# Side-chain replacements in a nanobody designed against an ArsC family protein

Target, a bacterial ArsC family protein or one domain of it: MVDARKERIDADAAWTILSSRPLVITARGKKVTEWQTTDTNKEAILKAAMGPSGNLRAPTLRLKDRIVVGFHEDFYKATFAP

Starting nanobody, 120 residues: QVQLQESGGGLVQAGGSLRLSCAASGSTGSIQLMGWYRQAPGKQRELVAHSFSDGLTGYADSVKGRFTISRDNAKNTVYLQMNSLKPEDTAVYYCNAIVARGYDDYYQYWGQGTQVTVSS

The predicted pose of the binder on its target:
Amino acid sequence: MVDARKERIDADAAWTILSSRPLVITARGKKVTEWQTTDTNKEAILKAAMGPSGNLRAPTLRLKDRIVVGFHEDFYKATFAP
Amino acid sequence: QVQLQESGGGLVQAGGSLRLSCAASGSTGSIQLMGWYRQAPGKQRELVAHSFSDGLTGYADSVKGRFTISRDNAKNTVYLQMNSLKPEDTAVYYCNAIVARGYDDYYQYWGQGTQVTVSS
């Protein structure tokens, strides 16, 4: 028997993950924003990346040079179905 | 809640083939995307293939031309046909689903994984 699992990642753990790459893409509603993962941008990135529960929004994809937070179908298709 | 069950892993000689299956059950009407990731020992989990609900597919460069993802929407099942297998394909393969729970509210679900071992 296999349970699907969801992750609950608070802001401190989220920043550790997000700052592991130089770029973050946040997909929130219809808006897709690219950020440089600097300390100057930390608050803005977390505001876009964290959900109302205070946990990192799913899905979260780790790519070679960036992390994608949230789901936007057209962005996923452009990125992963060229 | 969504449950994912992988099957089809095993031991195979290089050049051989395997077909993985992942059946989704539970509250499956909100699935936006299903796919496969893999993790070899000591490496980060990496994307293998995505299947979008409208039939589009995407692949990691390392598997293009050798692997094919397909989807049976009636059964909420995705398949990964793996041909021309190489020892480098050895990994635990995880099924993944992205599920909408409300406006702009998604969850990512993972299966428990199925081992694929390719011997030379």

In the starting complex, the binder's CDR2 lies against a target helix bearing E73, Y76, K77 and F80. CDR3 covers target P59 and F71 and reaches R28, G29 and R57, while CDR1 and the framework add further packing. Numbering is sequential along each chain and follows no antibody scheme. All structures and binding changes here are computed, and none is measured at the bench. Each mutant is built on the best design so far and compared with it.

## G to K at position 58, Y to I at 103, Y to N at 109

This triple mutant is predicted to weaken binding and is dropped. Binder G58 in CDR2 and Y103 in CDR3 only graze the target, and Y109 has no lasting contact. The mutant cannot be placed reliably, and these sparse contacts do not explain why.

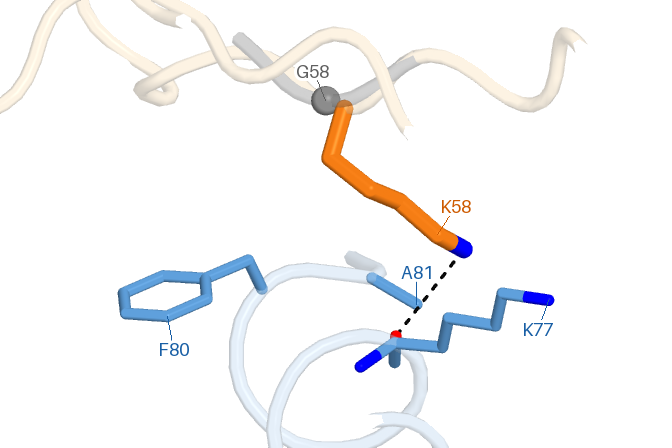
G to K at position 58 near target K77, F80 and A81, with the old side chain gray, the new one orange and target residues blue. Each close-up shows one of several predicted models, with close polar atoms joined by dashes; the discussion ignores those that don't recur across predictions.

## S to R at position 53

Arginine here is predicted to strengthen binding, and the mutant becomes the best design so far. In CDR2, S53 brushes target E73, while R53 forms no persistent contact. Attraction to that nearby acid could help, but the contacts do not establish it.

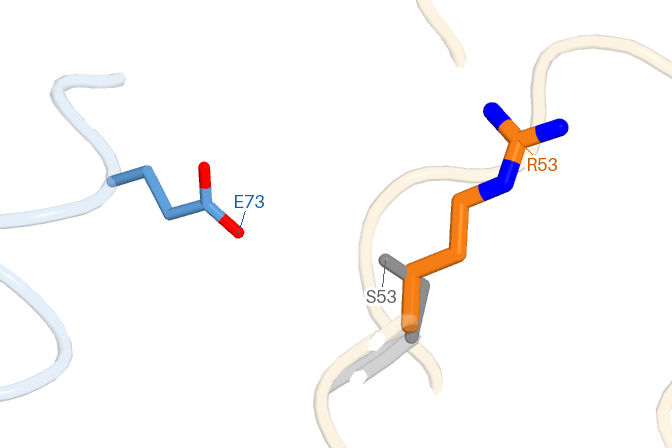
S to R at position 53, with target E73.

## Q to F at position 32, F to Y at 52, Q to E at 108

Predicted binding weakens, so none of the three is kept. Binder position 32 in CDR1 still packs against target F71, and position 108 in CDR3 against target P59. Binder Y52 retains target Y76 and K77 but loses A81, a small change that identifies no clear cause.

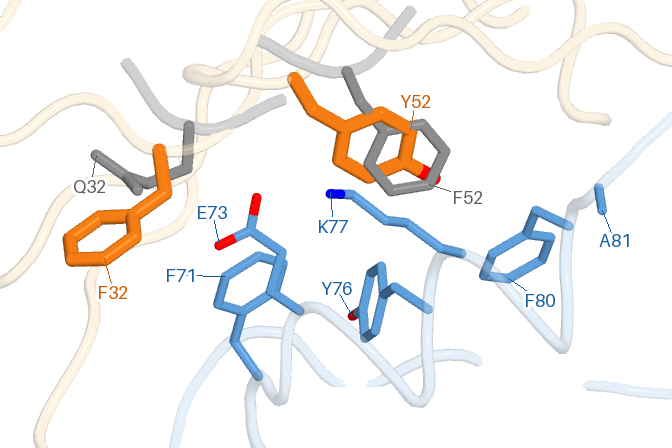
F to Y at position 52 and Q to F at 32, with target F71, Y76 and K77.

## Y to F at position 103, Y to D at 106, Y to T at 107

These CDR3 replacements are predicted to weaken binding sharply and are discarded. No dependable pose remains. Binder Y103 is peripheral, but Y106 covers target P59 and F71, and Y107 leans on target K6. Putting aspartate against a nonpolar patch is a plausible cost, though it is not tested alone.

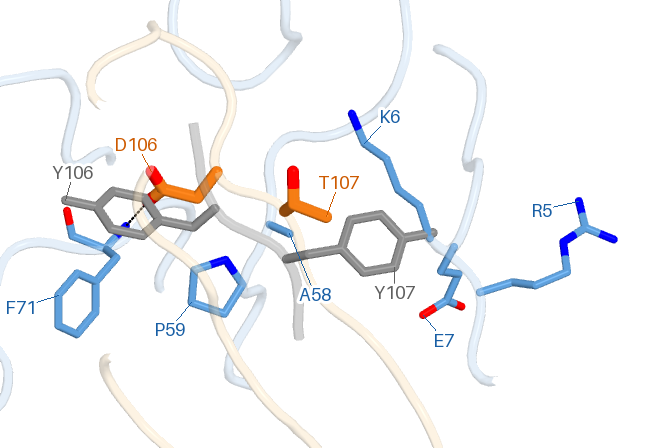
Y to D at position 106 and Y to T at 107, with target K6, P59 and F71.

## Y to P at position 106

Proline causes a large drop in predicted binding and is not kept. The model no longer settles on a pose. The replacement removes the ring lying on target P59 and F71 and also restricts the CDR3 backbone, and either could matter.

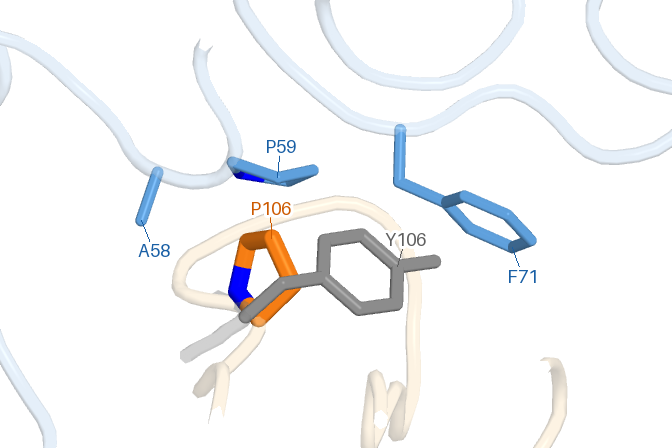
Y to P at position 106, with target A58, P59 and F71.

## D to Y at position 104

This replacement is predicted to weaken binding, so D104 stays. The binder's aspartate packs against target R28 and G29, hydrogen-bonds to the G29 backbone and forms a salt bridge with R57. Tyrosine keeps only the G29 packing, and the pose shifts. Binder L33 gains target F71, apparently too little to offset the lost polar contacts.

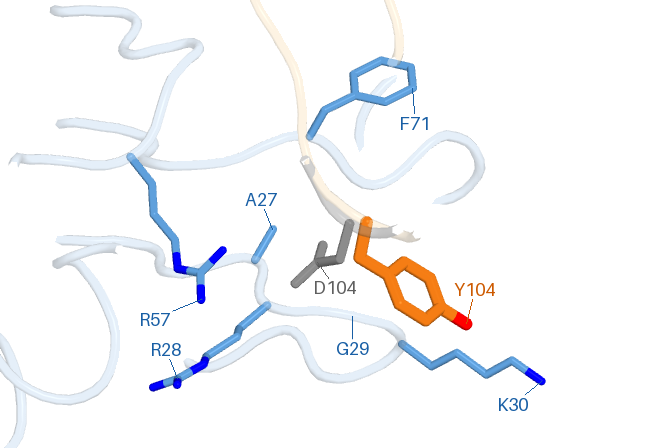
D to Y at position 104, with target R28, G29 and R57.

## F to Y at position 52

Predicted binding is essentially unchanged, and F52 stays. Tyrosine preserves the packing against target Y76 and K77, loses A81 and adds a hydrogen bond to the Y76 backbone. The two rings seem interchangeable in this setting.

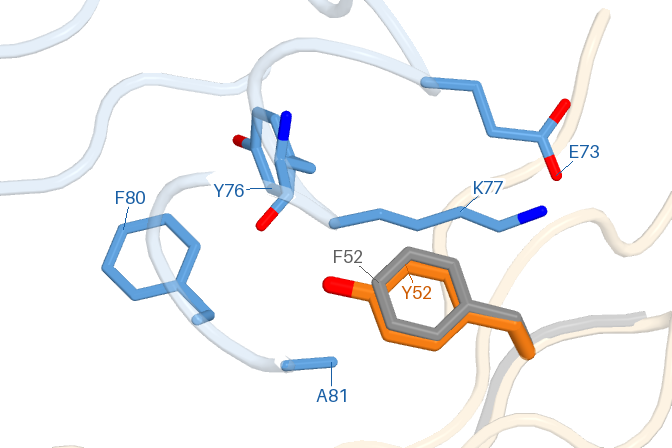
F to Y at position 52, with target Y76, K77 and A81.

## Y to L at position 103, Y to T at 106, Y to S at 109

The mutant is predicted to bind more weakly and is set aside. Binder T106 retains target F71 but loses P59, while L103 and S109 no longer reach target G29 and K30, or A4, respectively. Binder L33 gains target F71, but D104 loses its salt bridge and hydrogen bond. Removing three rings may loosen CDR3 as a whole.

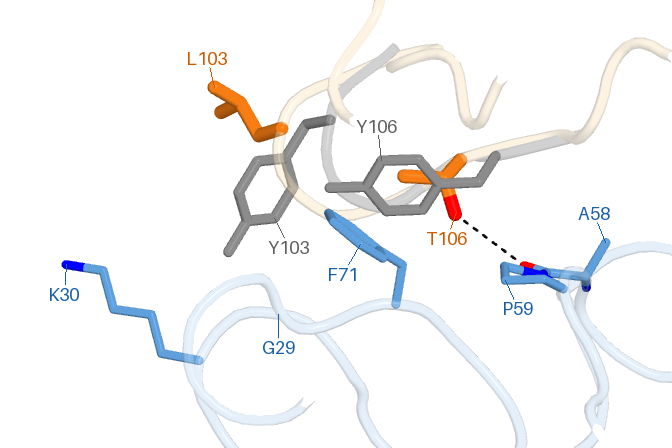
Y to T at position 106 and Y to L at 103, with target G29, K30, P59 and F71.

## F to K at position 52

Lysine is predicted to weaken binding severely and is dropped. The mutant has no reliable pose. A flexible, positive side chain probably substitutes poorly for the ring against target Y76 and A81, and may repel target K77.

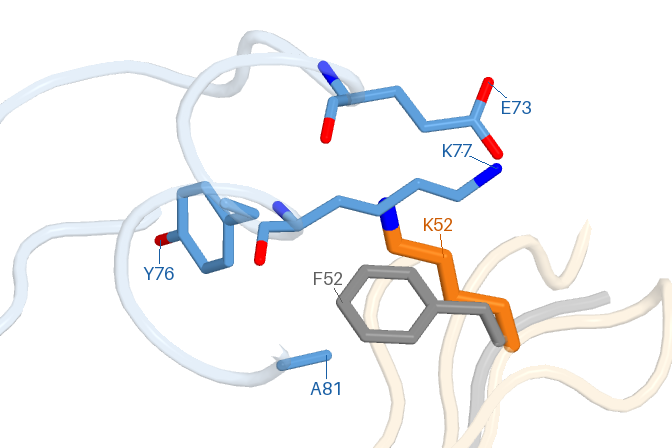
F to K at position 52, laid onto the earlier pose, with target Y76, K77 and A81.

## L to M at position 56, G to K at 58, Q to D at 108

Together these make little difference to predicted binding and are not carried forward. Binder M56 keeps target K77 but loses A81, K58 now packs against target K77, F80 and A81, and D108 stays on target P59. Binder F52 also picks up target E73. The extra packing brings no net benefit, although opposing effects could be cancelling.

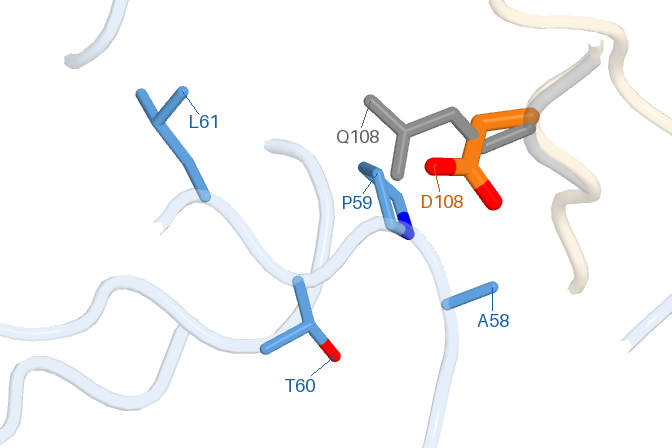
Q to D at position 108, with target P59 and T60.

## I to L at position 98, D to N at 104, Y to L at 106

Predicted binding falls steeply, and the mutant, which cannot be placed with confidence, is discarded. All three CDR3 positions are engaged beforehand: I98 with target P59, F71 and Y76, D104 with target R57, and Y106 with target P59 and F71. Reshaped packing and a lost charge may both contribute.

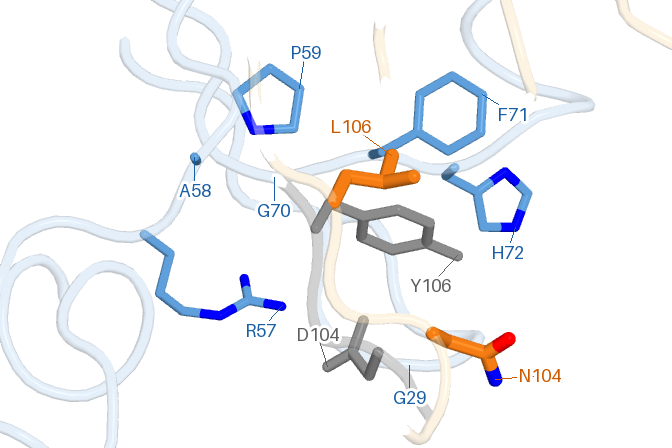
D to N at position 104 and Y to L at 106, laid onto the earlier pose, with target R57, P59 and F71.

## Q to E at position 108

On its own, this replacement is predicted to strengthen binding, and it joins R53 in the best design so far. Binder E108 keeps the packing on target P59 and adds a hydrogen bond to the T60 backbone, while binder L33 gains target F71. These contacts may explain the gain, since a carboxylate is a good acceptor for a backbone NH.

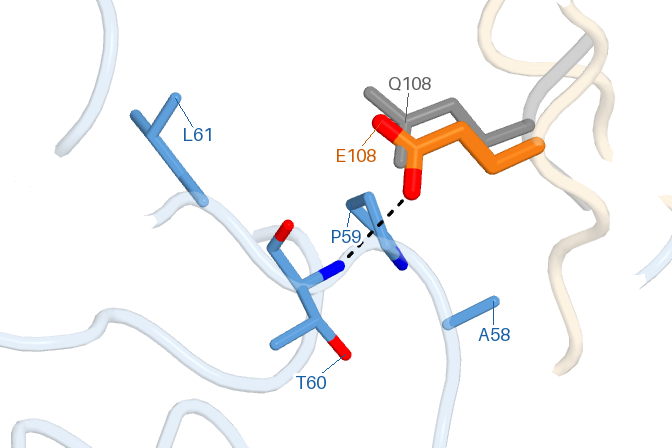
Q to E at position 108, with target P59 and T60.

## D to T at position 54

Threonine is predicted to weaken binding, so D54 stays. Its salt bridge from CDR2 to target K77 disappears, and T54 finds no lasting partner. The pose shifts: binder Q32 and L33 leave target F71, and L33 trades Y76 for P59. New packing between the two chains' N-terminal ends apparently does not compensate.

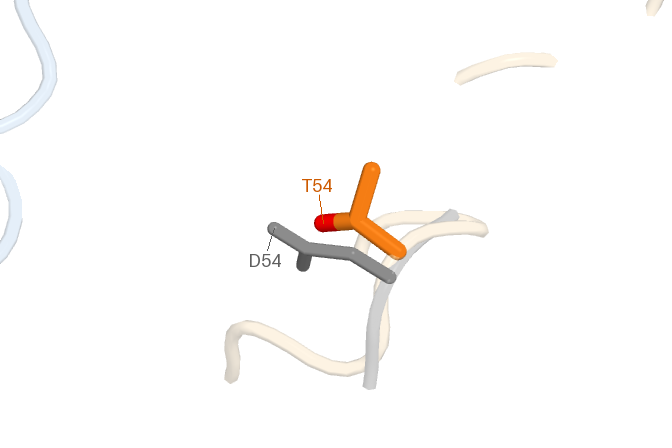
D to T at position 54, with the old binder laid onto the new pose and no target residue close enough to be drawn.

## Q to F at position 32, F to Y at 52, Y to E at 107

This combination is predicted to strengthen binding, and all three replacements are carried forward. Binder F32 stays on target F71, Y52 moves from target Y76 and K77 to F71 and Y76, and E107 adds a salt bridge to its packing on target K6. The pose shifts, bringing binder V2, Q3 and L4 against the target's N-terminus, while binder L33 and Y37 lose packing.

This mutant differs from the earlier unfavorable combination of F32, Y52 and E108 only by E107. That replacement therefore makes the difference in this background, plausibly by pairing with target K6.

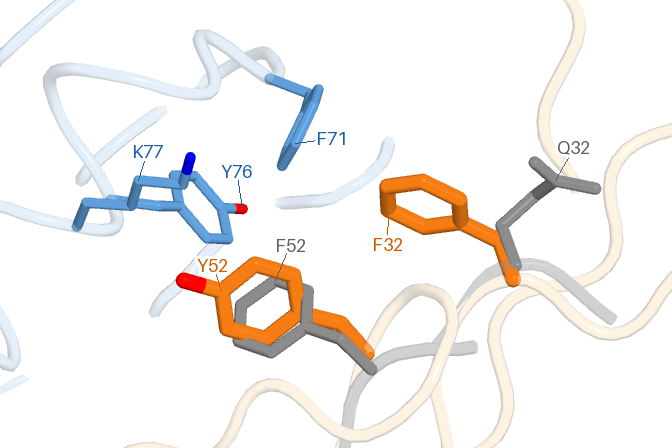
F to Y at position 52 and Q to F at 32, with the old binder laid onto the new pose and target F71, Y76 and K77.

## F to Y at position 32

One added hydroxyl is predicted to weaken binding greatly, and F32 stays. Binder Y32 keeps target F71 and hydrogen-bonds to target E73. However, binder Y37 loses its hydrogen bonds to the backbone of target T60 and R62, and Q3 leaves target M1. Binder D54 regains target K77 but also nears the like-charged E73. The local bond may come at the expense of the wider fit.

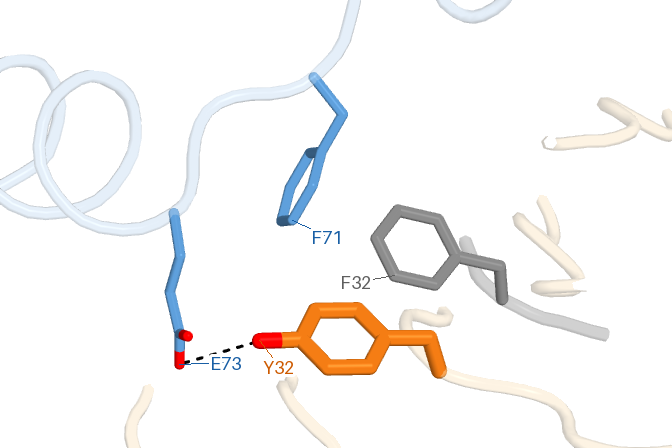
F to Y at position 32, with target F71 and E73.

## L to Y at position 33, Y to T at 52, Y to V at 106

A large loss of predicted binding follows, with no reliable pose, and the mutant is dropped. Binder L33 only skims target Y76, whereas Y52 covers target F71 and Y76, and Y106 covers target A58 and P59. Shrinking both rings probably strips away packing, though added bulk at position 33 could also interfere.

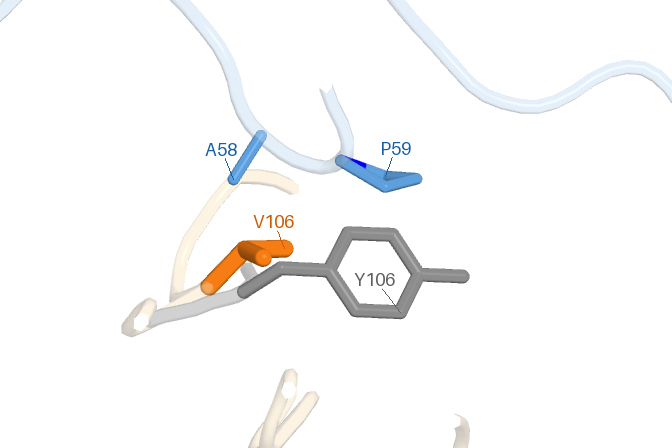
Y to V at position 106, laid onto the earlier pose, with target A58 and P59.

## Y to D at position 52

Aspartate is predicted to weaken binding markedly and is not kept. Binder D52 holds neither target F71 nor Y76, and binder R53 loses its salt bridge to target E73. Gains in packing by binder L33, L56 and Y106 fall short. As with lysine, a charged side chain seems ill suited to this aromatic patch.

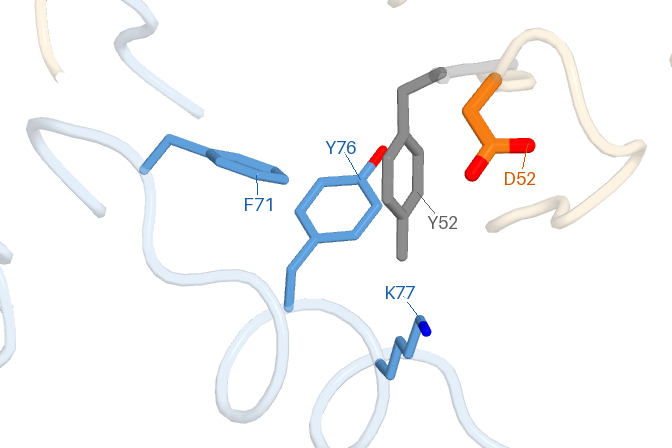
Y to D at position 52, with target F71, Y76 and K77.

## What the target wants from a binder

The best design overall carries F32, Y52, R53, E107 and E108. It is predicted to bind far more strongly than the start, with a confidently modelled interface.

Final sequence: QVQLQESGGGLVQAGGSLRLSCAASGSTGSIFLMGWYRQAPGKQRELVAHSYRDGLTGYADSVKGRFTISRDNAKNTVYLQMNSLKPEDTAVYYCNAIVARGYDDYEEYWGQGTQVTVSS

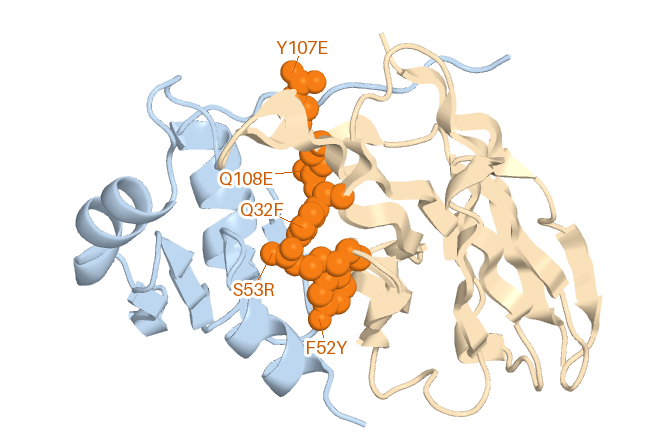
The final complex, with the target pale blue, the binder pale orange and side chains that differ from the start as orange spheres.

The predictions favor rings over the target's nonpolar surface. Binder position 52 needs an aromatic side chain against target F71 and Y76, and F32 also rests on F71. Binder Y106 and I98 cover target P59, and every mutant replacing Y106 loses predicted binding, although only proline is tested alone.

Around this core, the predictions favor complementary charges: binder R53 opposite target E73, and E107 opposite target K6. Glutamate is also preferred to glutamine at binder position 108, though in the final pose it bonds to the backbone of target E7 and lies near that residue's like charge. Binder D54 and D104 are favored in earlier poses, but their salt bridges are absent from the final one. The framework shares the interface, with binder V2 and W110 making backbone hydrogen bonds to target A4 and R5, and binder Y37 and L47 holding the strand around target R62.

The predictions argue against a charge at binder position 52, tyrosine at 32 and proline at 106. They also caution against judging a replacement by a single new hydrogen bond, which can accompany better, unchanged or much weaker predicted binding.